Scientist: The target is an ASCH domain-containing protein from Cyclobacteriaceae, with this sequence: MLLGFKKQFTGPILDGTKIFTIREKRKIEPKIGEKLHMYSGLRTKHTELISKEHTLTGIQTVNMLVSKSINRLKVVIYVDDSCLTETQLKMFIQSDGFENIEEFSDFWLEGIFYNKYGYRSIVKNNFVMYHWTGFRF

The starting design is a 68-residue minibinder: MKPYYIQVIVTTKSGIVLKEFETTEELDNLKVVKKSDDEFTVESVSGKKIAEYKVDNIKKVEHEEIEN

Folding the sequences together gives this model.
């Protein structure tokens, strides 16, 4: 399984901080035990190998809302149809290779403009976690 | 009069759905009324219907004011 990442995730993948990736569910899902070939800058002239040492160990479903206004940041994540608690959400964000909720939110809101109500938001349904450790929510 | 902007976050069988509207009603004067497994309204506490939505099997509904 070929996985492309932004350069910011190279360090977190290599040091074991980032232990899963969030992707749109494929028409045909990969099988457990399939090798993960991880690259940064995929399909660019700066493509670099991150790791080929990991295998797919699990898949969990994800539904996610990120909504940000000047005075409010709202992140709601469901994993396997269960809403993450505040503690689980912090763990999710750190384990996805982000330092904090603001960095996570800005990543997902990239290119999203403020609407007439004064906020930016995205909703991601039909998404999954691809795991390469034994960790689960 | 300045409108209030309301965001409604609906958790359904098919995932998260976001609804939004403006109203002259304050947040504390609004309530969500489940009509069936797939329909809810937003009403004033006096019973006035503000908005009505049909969604896929409601699991949870939250409503919040969007601060401008």
């Amino acid at each position: 399984m070929l996985l492309g990442f932004k350069k910011q995730f190279t360090g977190p993948i290599l040091d074991g901080t980032k232990i899963f990736t969030i992707r749109e569910k494929r028409k045909i899902e990969p099988k457990i035990g399939e090798k993960l070939h991880m690259y940064s800058g995929l399909r660019t002239k700066h493509t670099e190998l991150i790791s080929k040492e990991h295998t797919l160990t699990g898949i969990q479903t994800v539904n996610m809302l990120v909504s940000k206004s000047i005075n409010r940041l709202k992140v709601v994540i469901y994993v396997d149809d269960s809403c993450l608690t505040e503690t689980q959400l912090k763990m999710f964000i750190q384990s996805d290779g982000f330092e904090n909720i603001e960095e996570f939110s800005d990543f997902w809101l990239e290119g999203i403009f403020y609407n007439k109500y004064g906020y930016r938001s995205i909703v991601k349904n039909n998404f999954v976690m691809y795991h390469w450790t034994g960790f689960r929510f | 009069m300045k409108p209030y902007y309301i965001q409604v976050i609906v958790t359904t069988k098919s995932g998260i759905v976001l609804k939004e509207f403006e109203t002259t009603e304050e947040l504390d004067n609004l309530k969500v009324v489940k009509k069936s497994d797939d329909e809810f309204t937003v009403e004033s506490v006096s019973g006035k219907k503000i908005a009505e939505y049909k969604v896929d099997n409601i699991k949870k509904v939250e409503h919040e004011e969007i601060e401008n």

Where is the site?

Colleague: It spans target strands carrying Leu65, Lys74 and Tyr78, and loops carrying Arg72, Tyr117 and Tyr119. All structures and outcomes here come from computational prediction, not from experiment. Each mutant is compared with its parent, the best design so far.

Scientist: The binder's Glu20, on strand 2, lies against target Tyr117 and hydrogen-bonds to Tyr119. What does p.Glu20His do?

Colleague: It is expected to hurt badly, and no reliable pose emerges. Histidine may lack the reach or charge that suits these tyrosines.

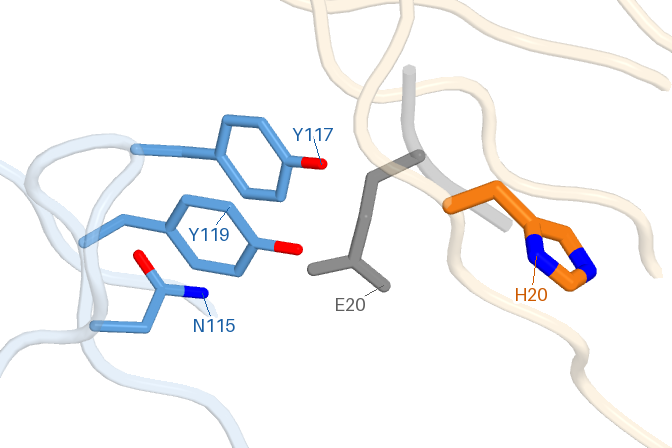
The p.Glu20His mutation on the parent's pose, with the old side chain gray, the new one orange, and target Asn115, Tyr117 and Tyr119 blue. Only one of the repeated predictions is pictured each time, with dashes for its possible hydrogen bonds; the discussion ignores those that don't recur across predictions.

Scientist: What about p.Ile9Leu, p.Ser14Asn, p.Leu18Phe and p.Glu22Asp? Binder Ile9 contacts target Leu65 and Lys74, and binder Leu18 meets Tyr119; the other two only graze the target.

Colleague: Together they are predicted to be very damaging, leaving the placement uncertain. Reshaping two hydrophobic contacts could spoil the fit, but no mutation is isolated.

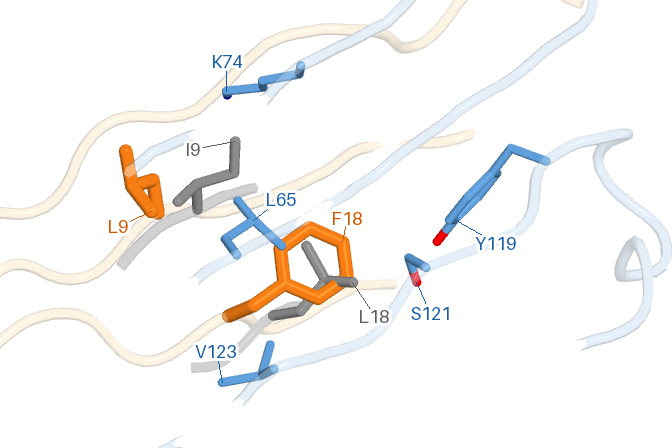
Mutations p.Leu18Phe and p.Ile9Leu, with target Leu65, Lys74 and Tyr119.

Scientist: Binder Glu64, on strand 6, forms salt bridges with target Arg72 and Lys74, while Ile50 has no lasting target contact. How do p.Ile50Ser and p.Glu64Phe fare?

Colleague: The pair is expected to reduce affinity, and the pose is unreliable. Either the lost salt bridges or a fold weakened by serine replacing a hydrophobic residue might be responsible.

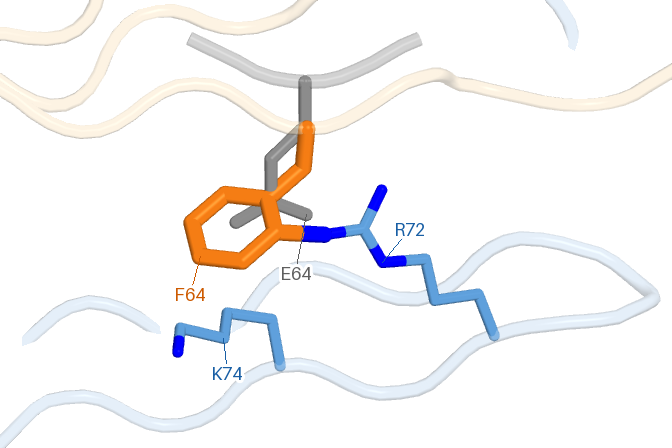
Mutation p.Glu64Phe beside target Arg72 and Lys74.

Scientist: Suppose p.Glu64Phe comes with p.Phe21Leu, p.His63Lys and p.Glu65Asp. In the binder, Phe21 brushes target Tyr117, Glu65 brushes Arg72, and His63 makes no stable contact.

Colleague: That is expected to enhance affinity greatly, and it becomes the parent. Phe64 nestles against target Ser67, Arg72, Leu73, Lys74 and Tyr119, with a backbone hydrogen bond to Tyr119. Binder Gln7 trades its bond to Arg72 for bonds to Tyr119 and Ser121. An aromatic ring plausibly suits the long hydrocarbon stems of arginine and lysine, though the four mutations share the credit. The salt bridges look dispensable, casting suspicion on p.Ile50Ser earlier.

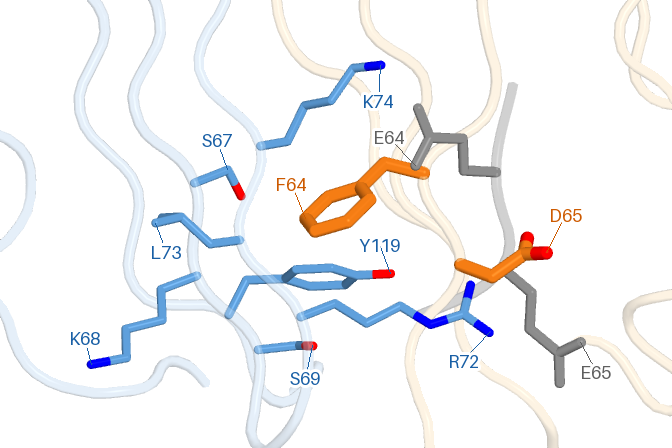
Mutations p.Glu64Phe and p.Glu65Asp, with target Ser67, Arg72, Lys74 and Tyr119.

Scientist: Binder Ile6 skims target Tyr119. Ile66, in the binder's tail, contacts Ser69, Gly118 and Tyr119, with a backbone bond to that tyrosine. What of p.Ile6His with p.Ile66Val?

Colleague: Predicted affinity falls sharply, with no dependable pose. Histidine might disturb strand 1, or the smaller valine might loosen the tail's packing.

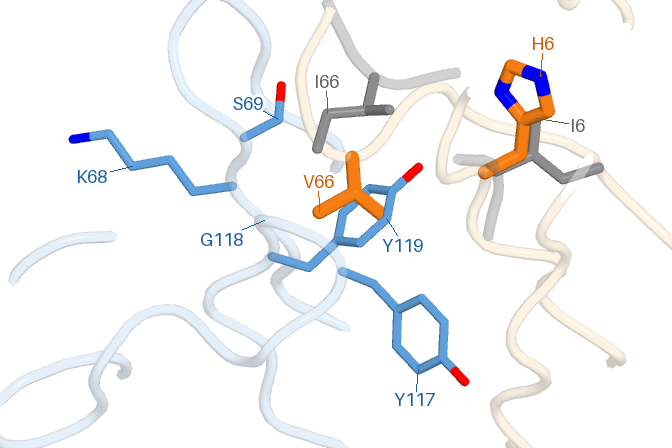
Mutations p.Ile66Val and p.Ile6His on the parent's pose, near target Ser69, Gly118 and Tyr119.

Scientist: Take p.Tyr5Ile, p.Gln7Phe, p.Ser14His and p.Ile16Tyr. Binder Tyr5 rests on target Tyr117, Gln7 bonds to Ser67, Tyr119 and Ser121, and Ser14 is peripheral. Binder Ile16 sits among Asn63, Met64, Leu65, Tyr78 and Val123, with a backbone bond to Asn125.

Colleague: This set is predicted to be severely damaging, and the binder cannot be placed with confidence. Lost hydrogen bonds at position 7 and crowding at 16 are both plausible causes.

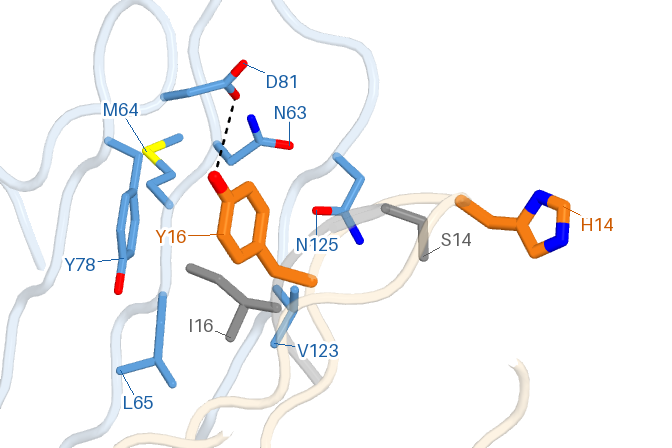
Mutations p.Ile16Tyr and p.Ser14His, with target Asn63, Leu65, Tyr78 and Asn125.

Scientist: And p.Tyr5Val alone, replacing the strand 1 ring that rests on target Tyr117?

Colleague: On this parent it is expected to hurt considerably. Valine still touches Tyr117, and binder Glu20 and Glu22 gain tyrosine contacts, but Gln7 loses its bonds to target Tyr119 and Ser121, and Leu18 leaves Val123. The cost may lie in those neighboring changes.

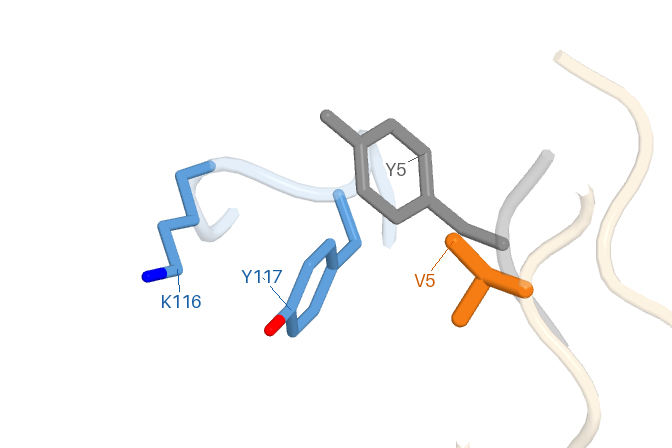
Mutation p.Tyr5Val beside target Lys116 and Tyr117.

Scientist: What happens with p.Leu27Ala and p.Glu67Leu? Both are in binder loops: Leu27 has no persistent target contact, and Glu67 grazes target Asn71 and Arg72.

Colleague: They are predicted to be advantageous and are carried forward. Leu67 lies against target Tyr119 and makes a backbone bond to Asn71. Binder Asp65 gains a backbone bond to Arg72, and Glu20 takes over from Gln7 at Tyr119. Leucine probably helps seat the tail, although a contribution from Ala27 cannot be excluded.

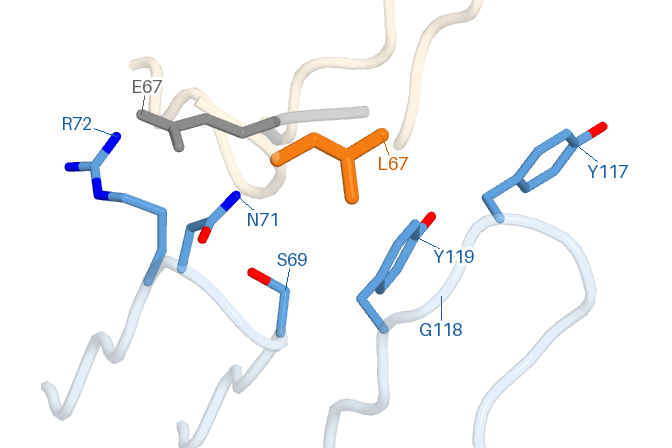
Mutation p.Glu67Leu, with target Asn71, Arg72 and Tyr119.

Scientist: Binder Gln7 now bonds to target Ser67 and Ser121, and Asp65 has that backbone bond to Arg72. How about p.Gln7Tyr with p.Asp65Tyr?

Colleague: Those are expected to hurt. Tyr7 keeps both serine bonds and adds packing on target Leu65 and Val123, but Tyr65 disengages and the binder shifts. Its Ile9 leaves Leu65 and Lys74, and its Thr11 loses a bond to Tyr78. The local gains seem to cost the wider fit.

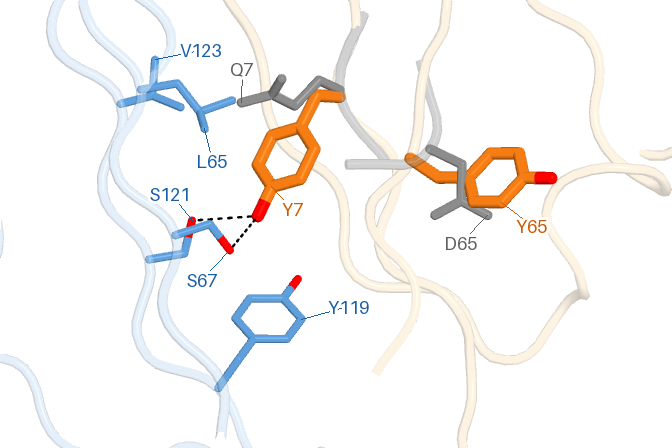
Mutations p.Gln7Tyr and p.Asp65Tyr, with the parent overlaid on the new pose, near target Leu65, Ser67 and Ser121.

Scientist: Binder Tyr5 still rests on target Tyr117. What does p.Tyr5Val do in the current parent?

Colleague: Here it is expected to help, and it is kept. Val5 reaches both Tyr117 and Tyr119, binder Glu22 and Leu67 gain packing on Tyr117, and Gln7 retains its serine bonds. The two parents differ only at positions 27 and 67, so perhaps the reseated tail lets a smaller residue fit. A mutation's effect can reverse with its background.

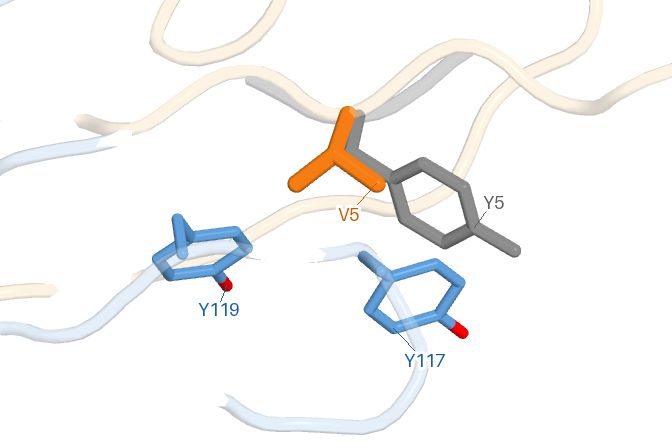
Mutation p.Tyr5Val beside target Tyr117 and Tyr119.

Scientist: Consider p.Ile16Leu and p.Glu22Phe. Binder Ile16 occupies the patch around target Leu65, Tyr78 and Val123, while Glu22 touches and hydrogen-bonds to Tyr117.

Colleague: A large loss of affinity is predicted, without a trustworthy pose. Leucine branches differently from isoleucine and phenylalanine cannot make glutamate's hydrogen bond; either could matter.

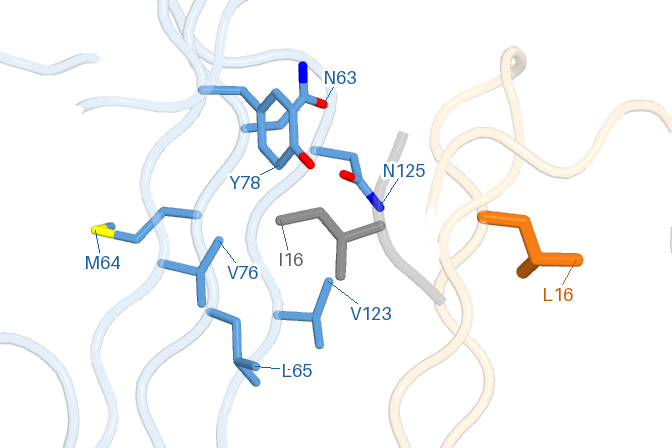
Mutation p.Ile16Leu on the parent's pose, among target Leu65, Val76, Tyr78 and Val123.

Scientist: And p.Ile9Pro with p.Glu22Trp, changing the residues that meet target Leu65 and Lys74, and Tyr117, respectively?

Colleague: They are expected to hurt greatly, and no convincing complex forms. Proline lacks the backbone NH used in strand pairing, so it may disrupt strand 1, while tryptophan removes the carboxylate beside Tyr117.

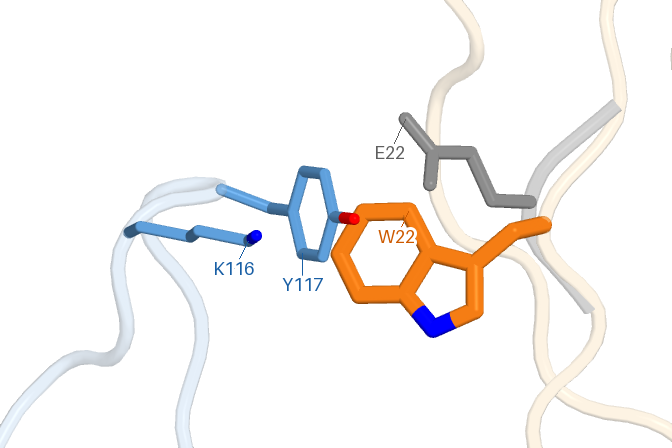
Mutation p.Glu22Trp on the parent's pose, near target Lys116 and Tyr117.

Scientist: Binder Phe64 now lies across target Arg72 and Lys74. What does p.Phe64Leu do by itself?

Colleague: It is predicted to be strongly damaging. Leucine holds only Lys74, binder Asp65 loses its backbone bond to Arg72, and Leu18 leaves target Leu65. This suggests that hydrophobicity alone is insufficient, and that the broad ring is what spans both side chains.

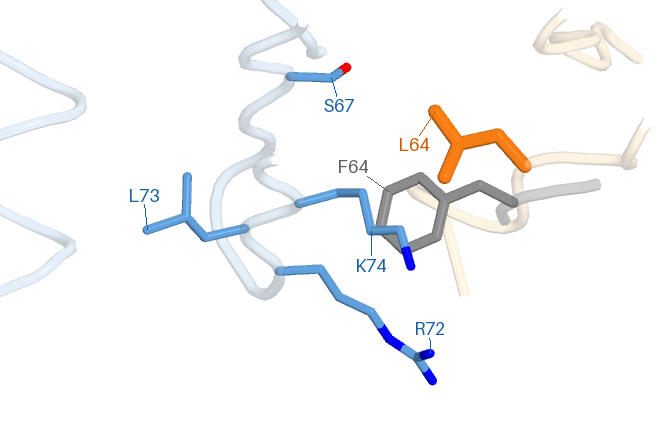
Mutation p.Phe64Leu, with target Ser67, Arg72, Leu73 and Lys74.

Scientist: Binder Ile66 contacts target Ser67, Lys68, Ser69 and Tyr119, with a backbone bond to Ser69. What about p.Ile66Trp?

Colleague: That is expected to reduce affinity substantially. Tryptophan keeps those neighbors and adds Arg72, but the Ser69 bond disappears and binder Leu67 leaves Tyr117. Its bulk probably pushes the tail out of position.

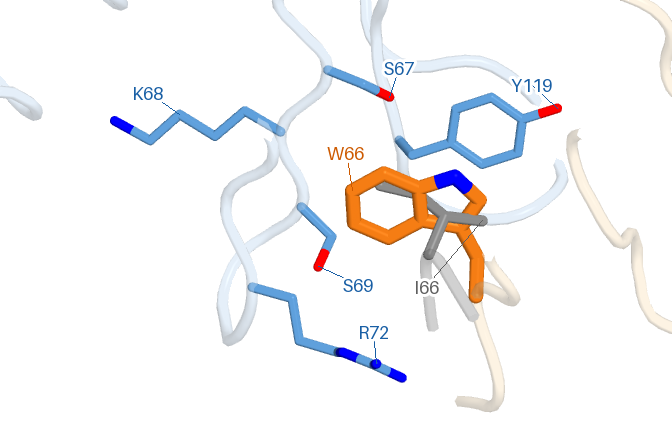
Mutation p.Ile66Trp, with target Ser67, Lys68, Ser69, Arg72 and Tyr119.

Scientist: How do p.Gln7Ala, p.Leu21Phe, p.Phe64Glu and p.Asp65Glu fare? Binder Gln7 bonds to the two target serines, Phe64 and Asp65 both engage Arg72, and Leu21 makes no regular contact.

Colleague: The combination is expected to hurt severely, and the binder adopts another pose. Ala7 only brushes target Leu65, and the other three make no sustained contact. Removing the serine bonds and the ring together likely costs two anchors.

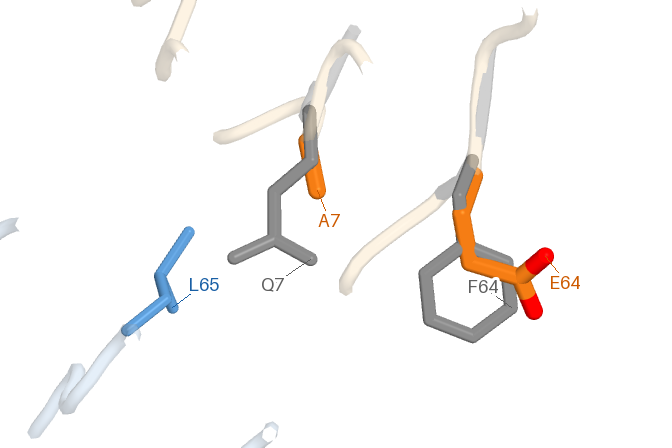
Mutations p.Gln7Ala and p.Phe64Glu, with the parent overlaid on the new pose and target Leu65 shown.

Scientist: What of p.Ser14Pro, p.Ile16Val, p.Leu18Pro and p.Phe64Glu? Binder Ser14 skims target Asn63 and Asn125, Ile16 and Leu18 share Leu65, and Phe64 covers Arg72 and Lys74.

Colleague: This mutant is predicted to be highly damaging, with its placement unresolved. Prolines may distort strand 2 and the adjoining loop, valine offers less surface, and the ring is gone, but the effects cannot be separated.

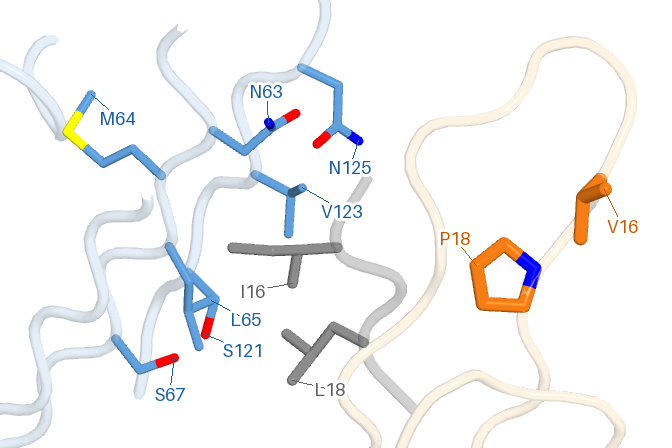
Mutations p.Ile16Val and p.Leu18Pro on the parent's pose, near target Met64, Leu65 and Val123.

Scientist: And p.Glu20Val, p.Glu22Phe, p.Leu67Trp and p.Asn68Asp? The binder's glutamates bond to target Tyr119 and Tyr117, while its Leu67 and Asn68 make backbone bonds to Asn71 and Arg72.

Colleague: Affinity is expected to drop steeply, and no pose is credible. Lost hydrogen bonds to the tyrosines or an overcrowded tail could explain it.

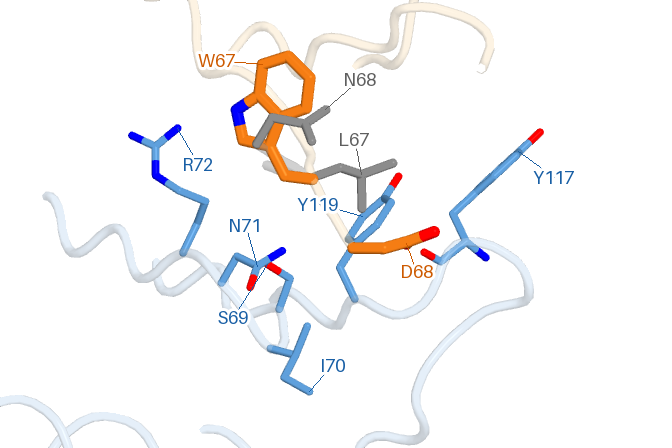
Mutations p.Leu67Trp and p.Asn68Asp on the parent's pose, near target Asn71, Arg72, Tyr117 and Tyr119.

Scientist: Which design comes out best?

Colleague: The one carrying p.Tyr5Val, p.Phe21Leu, p.Leu27Ala, p.His63Lys, p.Glu64Phe, p.Glu65Asp and p.Glu67Leu. It is predicted to be far better than the start, with a confidently modelled interface: MKPYVIQVIVTTKSGIVLKELETTEEADNLKVVKKSDDEFTVESVSGKKIAEYKVDNIKKVEKFDILN

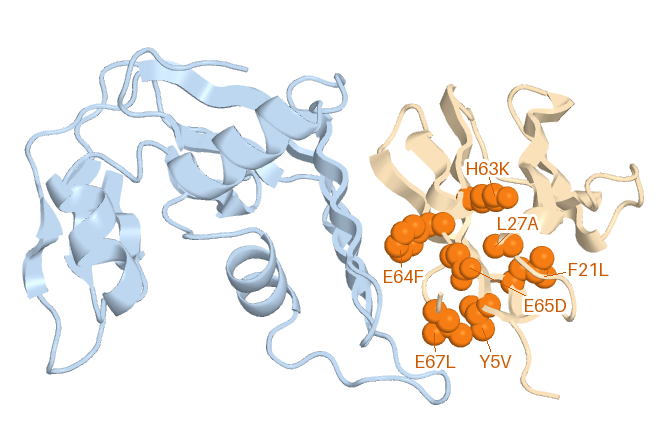
The final complex, with the target pale blue, the binder pale orange, and side chains that differ from the start as orange spheres.

Scientist: So what does this target want from a binder?

Colleague: The predictions favor branched hydrophobic residues, the binder's Ile9, Ile16 and Leu18, around target Leu65. Polar partners flank them: binder Gln7 for target Ser67 and Ser121, Thr11 for Tyr78, Glu62 for Lys74, and Glu20 and Glu22 for Tyr119 and Tyr117.

They also favor an aromatic ring at binder position 64, across target Arg72 and Lys74, followed by a tail that makes backbone bonds to the target loop and carries medium-sized hydrophobic residues at 66 and 67. Valine at binder position 5 is favored only with Ala27 and Leu67 present.

Single mutations argue against histidine at 20, leucine at 64 and tryptophan at 66. Combined mutations argue, less specifically, against prolines in the strands, reshaping Ile9 or Ile16, and replacing Gln7 or Glu22 with aromatics. Extra contacts appear worthwhile only when the surrounding fit survives.